The starting design is a nanobody modelled against a DUF1617 family protein from Bacillaceae. Its three binding loops, CDR1 to CDR3, lie across the target's helices and a neighbouring loop.

Target sequence: MQVTIKNAQIGQAIDLLFHLALKGKESRHRTKLIKLLAERLKEVEEQRKVLAEEYANKDGEEKPIIKDDKYEIGDQDAFQLDIQELYDEEIVIEGGDNQGMLETIKKVLDNCDKDFSGKEAVIYDYLCDQFEKGGNK

Starting nanobody: EVQLVESGGGLVKPGGSLRLSCAASGFLFSIYDMAWFRQAPGKEREFVSKIYVDGDTNYADSVKGRFTISRDNAKNSLYLQMNSLRAEDTAVYYCARVDYDGPDYTYIWGQGTLVTVSS

The two are predicted to dock like this:
Amino acid sequence: MQVTIKNAQIGQAIDLLFHLALKGKESRHRTKLIKLLAERLKEVEEQRKVLAEEYANKDGEEKPIIKDDKYEIGDQDAFQLDIQELYDEEIVIEGGDNQGMLETIKKVLDNCDKDFSGKEAVIYDYLCDQFEKGGNK
Amino acid sequence: EVQLVESGGGLVKPGGSLRLSCAASGFLFSIYDMAWFRQAPGKEREFVSKIYVDGDTNYADSVKGRFTISRDNAKNSLYLQMNSLRAEDTAVYYCARVDYDGPDYTYIWGQGTLVTVSS
Repeated sequence: MQVTIKNAQIGQAIDLLFHLALKGKESRHRTKLIKLLAERLKEVEEQRKVLAEEYANKDGEEKPIIKDDKYEIGDQDAFQLDIQELYDEEIVIEGGDNQGMLETIKKVLDNCDKDFSGKEAVIYDYLCDQFEKGGNK
Repeated sequence: EVQLVESGGGLVKPGGSLRLSCAASGFLFSIYDMAWFRQAPGKEREFVSKIYVDGDTNYADSVKGRFTISRDNAKNSLYLQMNSLRAEDTAVYYCARVDYDGPDYTYIWGQGTLVTVSS
């Protein structure tokens, strides 16, 4: 079983998994998955910051210029292309030591009774699709 | 669910100080950048300060040197120490979680806490 998740979806995936009311093995395996996703999210956001600093206009001391909560980006088109590429990349979660976790989470998602709306429904459907595709291994 | 609850607002005289707190729950606090915003009556919500996961901080020019943002990951709490307060600092202050969604930011907002600076 192999599950892939786009970097763009990891934050919302963590939020959805975090709110699931689970116990025992389901809770332990949900926590294991959240840790893997959180580690990837940290890496992605570090890379986002590096890209923003590379594309940011510099002041007289060669420091990135920040206006409010945003870097002042010089070449906006190039920045957006690189950021889009970063967020389109995927984490790949292989079976092996993770096989039991992936099977458990697939069953949790398939049997979930929680009502989802808006963005939560979108991320729920996405995760269900990704685990369904991975279930053939 | 994700919840952000601000507290510590109130009435203070010009030149005074307040410390705002934001209690976070329902998410893994330590992995998100966090921010303070404020909104005065009839104005758009504006940026005040941001603290990154790595501890870096950023401030709006209007508050630099007067305000200090901090976080305590063990307590799932965000803080804003506001010194040398001015009448123009009067606003509802919002705690925010910063979600990066590709090239843009989105925010999850708290309820807000009112700060009034008046003689």

Numbering runs sequentially along each chain and follows no antibody scheme. CDR1 rests on a nonpolar patch around target Ala38 and Leu41, aspartates in CDR2 pair with target Lys49, and CDR3 reaches target Asp15, Arg48 and the loop bearing Asp69. All structures and changes in binding here are computed, and none is confirmed by measurement. Each design is made from, and compared with, the best so far, called the baseline.

## Design 1: Leu28 to Ile

Binder Leu28, in CDR1, only grazes target Phe18 and Ile34. The Ile variant gains predicted affinity and becomes the baseline. Ile28 packs against target Phe18, so branching nearer the backbone may suit this spot, at least in the present surroundings.

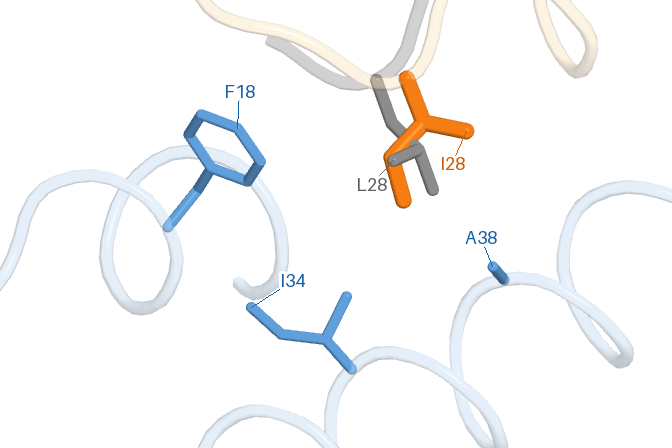
Leu28 to Ile beside target Phe18, Ile34 and Ala38, with the old side chain gray, the new one orange and target residues blue. Dashes in these pictures mark polar contacts in a single prediction; the description keeps to bonds found in a majority of the models.

## Design 2: Phe27 to Ser and Ile28 to Asp

In CDR1, Phe27 brushes target Phe18, while Ile28 rests against it. Swap in Ser and Asp, and the nanobody ends up a far weaker predicted binder, so the baseline stays. No reliable pose emerges. Putting polar groups beside a nonpolar patch is a plausible cause, but the effects of the two mutations cannot be separated.

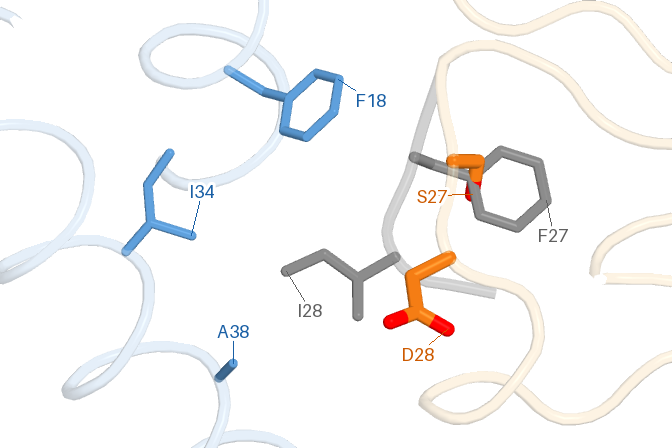
Phe27 to Ser and Ile28 to Asp, laid onto the baseline pose near target Phe18, Ile34 and Ala38.

## Design 3: Tyr105 to Glu

Tyr105, in CDR3, lies against target Asp69 and Lys70. Glu at this position yields a looser binder in the prediction and is dropped. The new carboxylate sits close to that of target Asp69, which suggests repulsion between like charges.

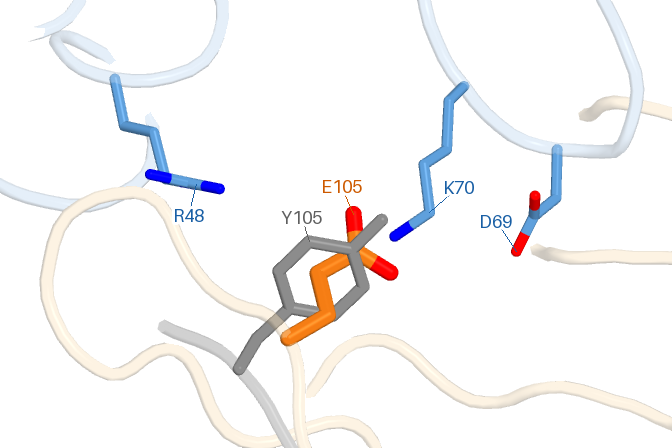
Tyr105 to Glu with target Arg48, Asp69 and Lys70.

## Design 4: Lys50 to Asn and Pro103 to Ala

In the baseline, Lys50 of CDR2 just reaches target Asp69, and Pro103 of CDR3 skims target Gln80, Ile83 and Gln84. Predicted affinity after the two mutations is improved, and both are carried forward.

Asn50 packs against target Asp69. Ala103 meets target Phe79 and hydrogen-bonds through its backbone to target Arg48. Elsewhere, binder Tyr107 gains a hydrogen bond to target Lys70, while binder Asn58 loses one to the backbone of target Asp68. Smaller side chains may let both loops settle better, though neither mutation can take the credit alone.

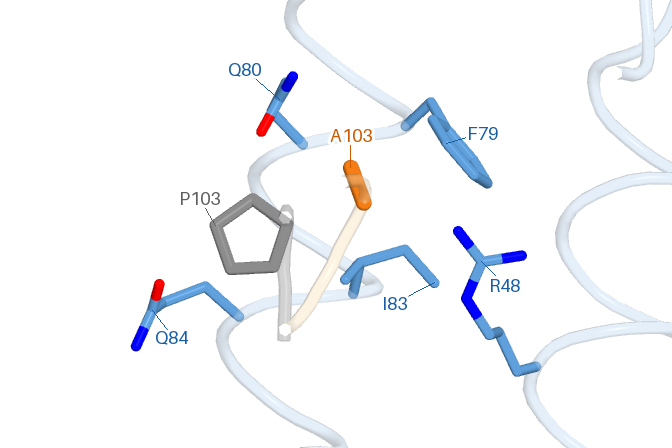
Pro103 to Ala with target Arg48, Phe79, Gln80, Ile83 and Gln84.

## Design 5: Asn50 to Ser

Binder Asn50 now sits against target Asp69. According to the model, Ser likely diminishes binding, so Asn stays. Ser50 makes no lasting contact with the target. Binder Tyr105 also loses its packing on target Asp69, and binder Tyr107 its hydrogen bond to target Lys70. Serine may be too short to support this target loop.

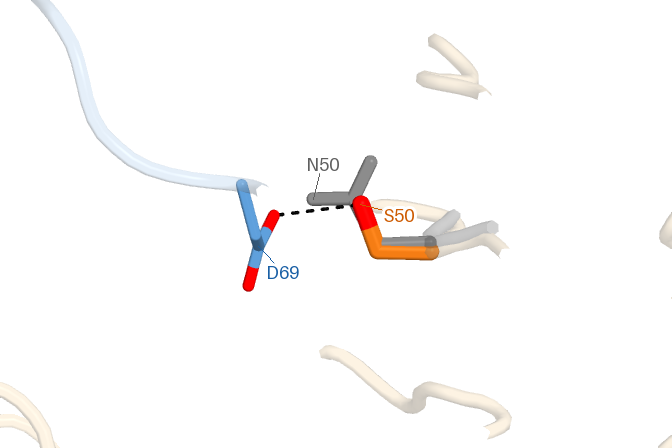
Asn50 to Ser beside target Asp69.

## Design 6: Ala103 to Arg

Binder Ala103 touches target Phe79, and its backbone bonds to target Arg48. The Arg variant loses a great deal of predicted affinity and is discarded.

Arg103 finds no steady partner. Binder Gly102 and Tyr105 lose contacts with target Arg48, binder Tyr100 shifts from target Glu45 to Tyr87, and binder Tyr32 gains a hydrogen bond to the backbone of target Gly11. A long, positive side chain near the target's own arginine probably displaces CDR3.

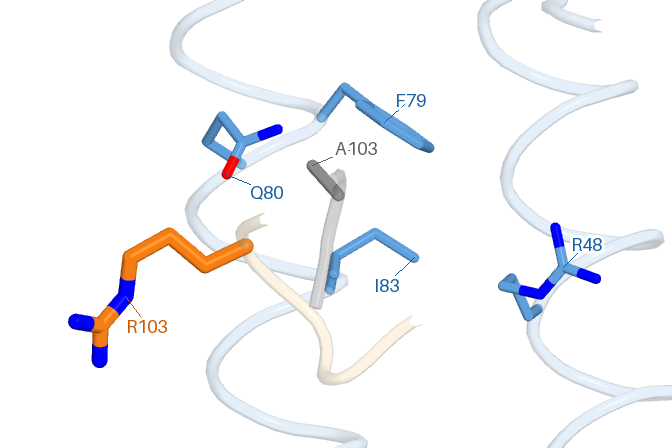
Ala103 to Arg with target Arg48, Phe79, Gln80 and Ile83.

## Design 7: Tyr32 to Arg

Tyr32, in CDR1, leans on target Leu41. Swap in Arg, and the nanobody is predicted to end up a stronger binder, making this the new baseline.

Arg32 forms a salt bridge with target Asp15, packs against target Gly11 and hydrogen-bonds to its backbone. Binder Ile31 picks up target Ile14, and binder Tyr107 trades its bond to target Lys70 for packing on Asp69. Binder Glu1 loses a backbone bond to target His19. The likely gain is a positive charge placed against an acidic spot.

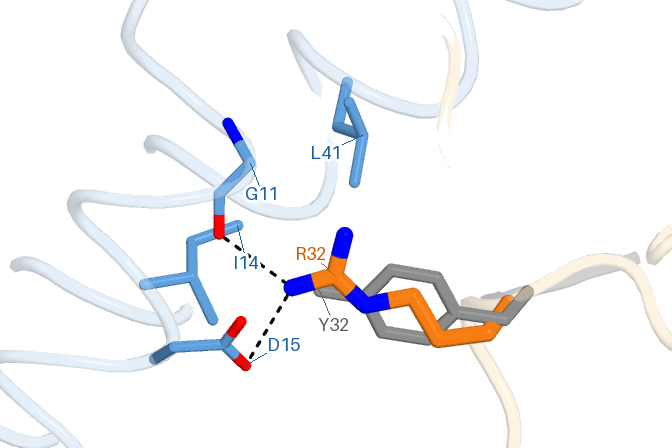
Tyr32 to Arg with target Gly11, Ile14, Asp15 and Leu41.

## Design 8: Tyr105 to Asn

Binder Tyr105 now lies along target Arg48, Asp69 and Lys70 and hydrogen-bonds to the Asp69 backbone. Asn yields a binder computed to be about equivalent to the baseline, which is retained. Asn105 keeps the backbone bond and adds hydrogen bonds to target Arg48 and Asp69. These polar contacts apparently make up for the missing ring.

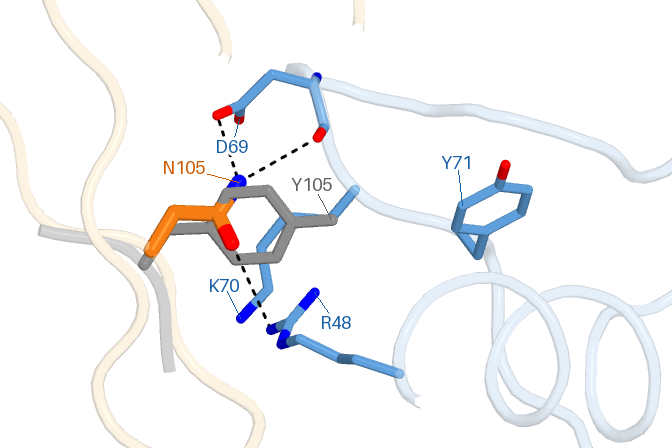
Tyr105 to Asn with target Arg48, Asp69, Lys70 and Tyr71.

## Design 9: Arg97 to Glu

Arg97, in CDR3, forms a salt bridge with target Asp15. After this charge reversal, predicted affinity is sharply reduced, and Arg stays. Glu97 has no stable target contact, binder Arg32 stops packing on target Gly11, and binder Asp99 no longer lies near target Asp15. Replacing an attractive charge with a repulsive one probably pushes this region away from the helix.

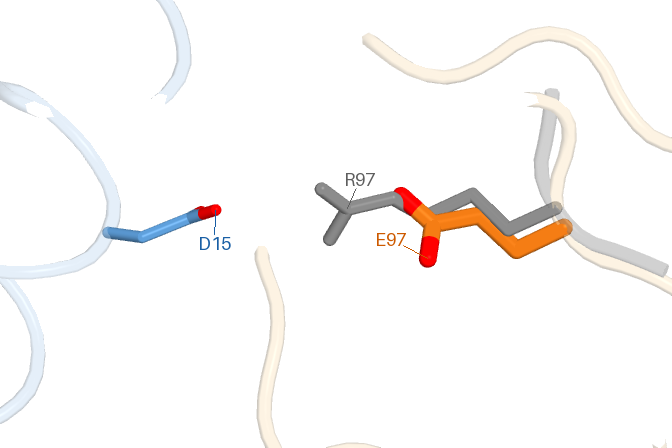
Arg97 to Glu beside target Asp15.

## Design 10: Tyr52 to Asp

Tyr52, in CDR2, packs against target Lys49 and hydrogen-bonds to target Tyr71. The model suggests that Asp has little effect on binding, and Tyr is kept.

Asp52 forms a salt bridge with target Lys49, while binder Asp54 switches from that lysine to target Lys42 and nears the like-charged target Glu46. Binder Asn58 and Tyr105 lose packing on target Ile66 and Asp69, respectively. Gains and losses seem to cancel.

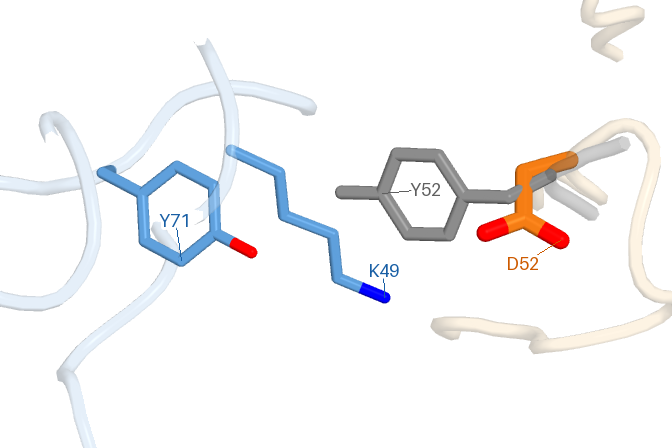
Tyr52 to Asp with target Lys49 and Tyr71.

## Design 11: Tyr105 to Trp

Binder Tyr105 still spans target Arg48, Asp69 and Lys70. The Trp variant roughly keeps its predicted affinity and is not adopted.

Trp105 packs only against target Lys70, and binder Gly102 and Ala103 lose their backbone bonds to target Arg48. That arginine now pairs with binder Asp33, while binder Tyr100 moves from target Glu45 to Ile83 and Tyr87. CDR3 appears to accommodate the larger ring by rearranging.

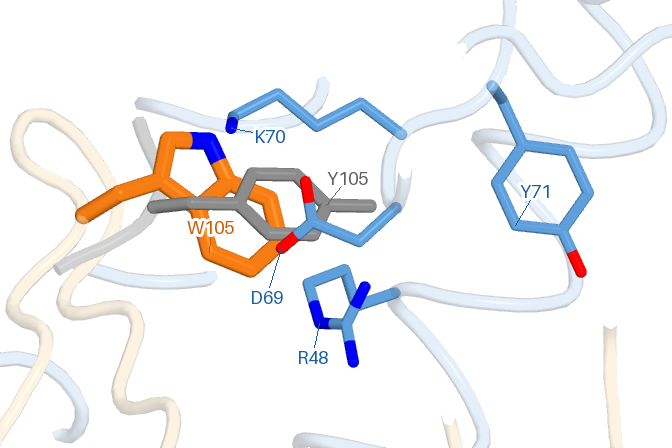
Tyr105 to Trp with target Arg48, Asp69, Lys70 and Tyr71.

## Design 12: Ile28 to Met

Binder Ile28 contacts target Phe18. Swap in Met, and the nanobody is expected to bind much like the baseline, so Ile remains. Met28 reaches target Phe18, Ile34 and Ala38, while binder Tyr107 loses packing on target Asp69. That loss, or the cost of ordering a flexible side chain, may offset the wider reach.

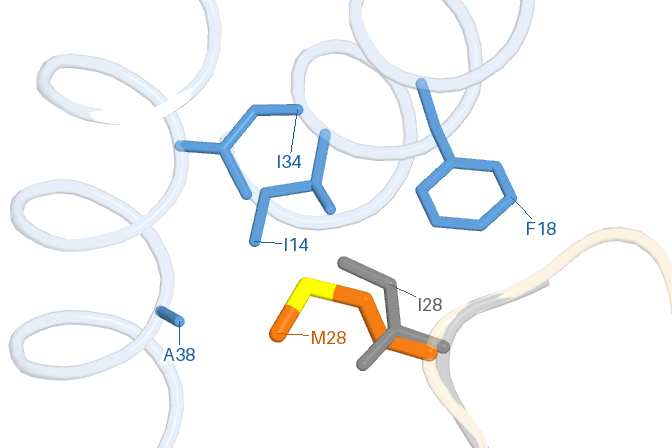
Ile28 to Met with target Ile14, Phe18, Ile34 and Ala38.

## Design 13: Ile28 to Leu

This mutation restores the starting residue where binder Ile28 meets target Phe18. It yields a binder modelled as about equal to the baseline, which keeps Ile. Leu28 again only grazes target Phe18 and Ile34. The contacts do not explain why Ile comes out ahead in Design 1 but not here, so its advantage may depend on the rest of the binder.

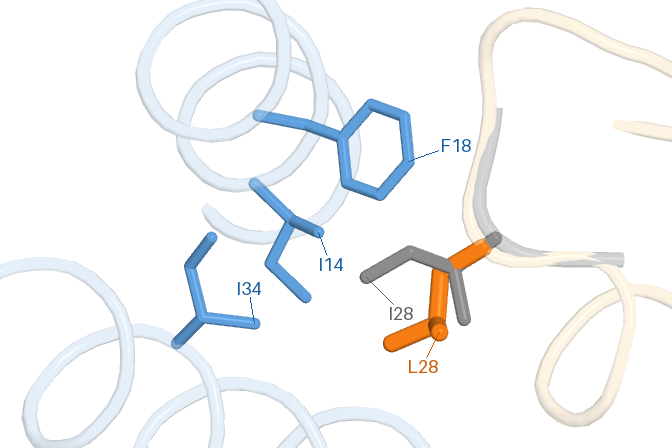
Ile28 to Leu with target Ile14, Phe18 and Ile34.

## Design 14: Asp54 to Arg

Asp54, in CDR2, forms a salt bridge with target Lys49. Predicted affinity after the mutation is essentially unchanged, and Asp stays. Arg54 pairs with target Glu46 instead. The reversal is probably tolerated because the target offers both charges within reach.

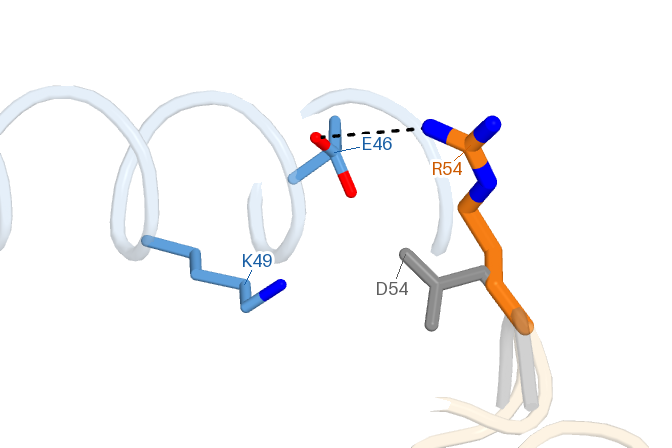
Asp54 to Arg with target Glu46 and Lys49.

## Design 15: Ile31 to Met

Ile31, in CDR1, packs against target Ile14 and Ala38. From what the model says, Met likely diminishes binding, so the baseline stands. Met31 keeps contact with target Ala38 but loses Ile14, suggesting that the branched side chain fills this space better.

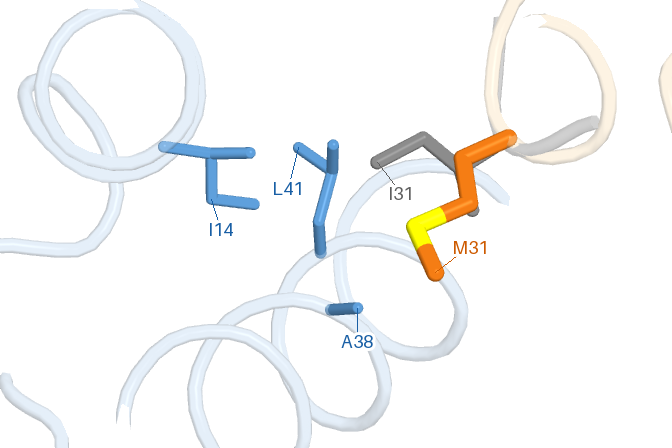
Ile31 to Met with target Ile14, Ala38 and Leu41.

## What this target wants

The best design overall is Design 7, which carries Leu28 to Ile, Tyr32 to Arg, Lys50 to Asn and Pro103 to Ala. It is predicted to bind far better than the starting nanobody, and its interface is modelled with confidence.

Final sequence: EVQLVESGGGLVKPGGSLRLSCAASGFIFSIRDMAWFRQAPGKEREFVSNIYVDGDTNYADSVKGRFTISRDNAKNSLYLQMNSLRAEDTAVYYCARVDYDGADYTYIWGQGTLVTVSS

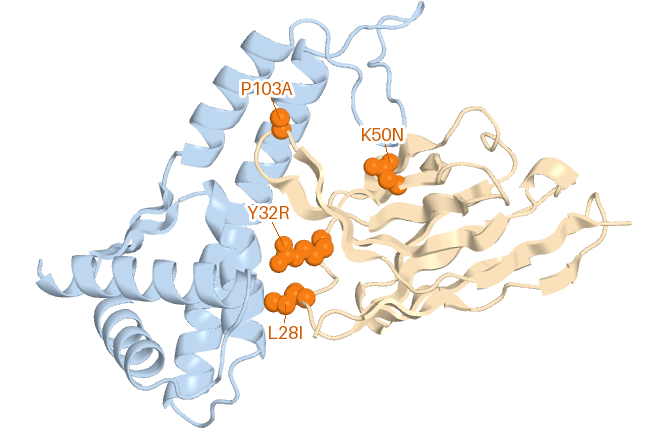
The whole final complex, with the target pale blue, the binder pale orange and the mutated side chains as orange spheres.

The predictions favor positive charge facing target Asp15, supplied by binder Arg32 and Arg97. On the nonpolar patch of target Ile14, Phe18 and Ala38, they favor Ile over Met at binder position 31 and a hydrophobic residue at 28, where Ile, Leu and Met end up comparable. Binder position 103 does best with a small residue, leaving the CDR3 backbone free to bond to target Arg48, and position 50 does better with Asn than Ser against target Asp69.

Other binder positions are more forgiving in the models: 52 accepts Tyr or Asp, 54 either charge, and 105 Tyr, Asn or Trp. The changes to avoid are an acid at 97 or 105, Arg at 103, and the polar pair of Ser27 and Asp28.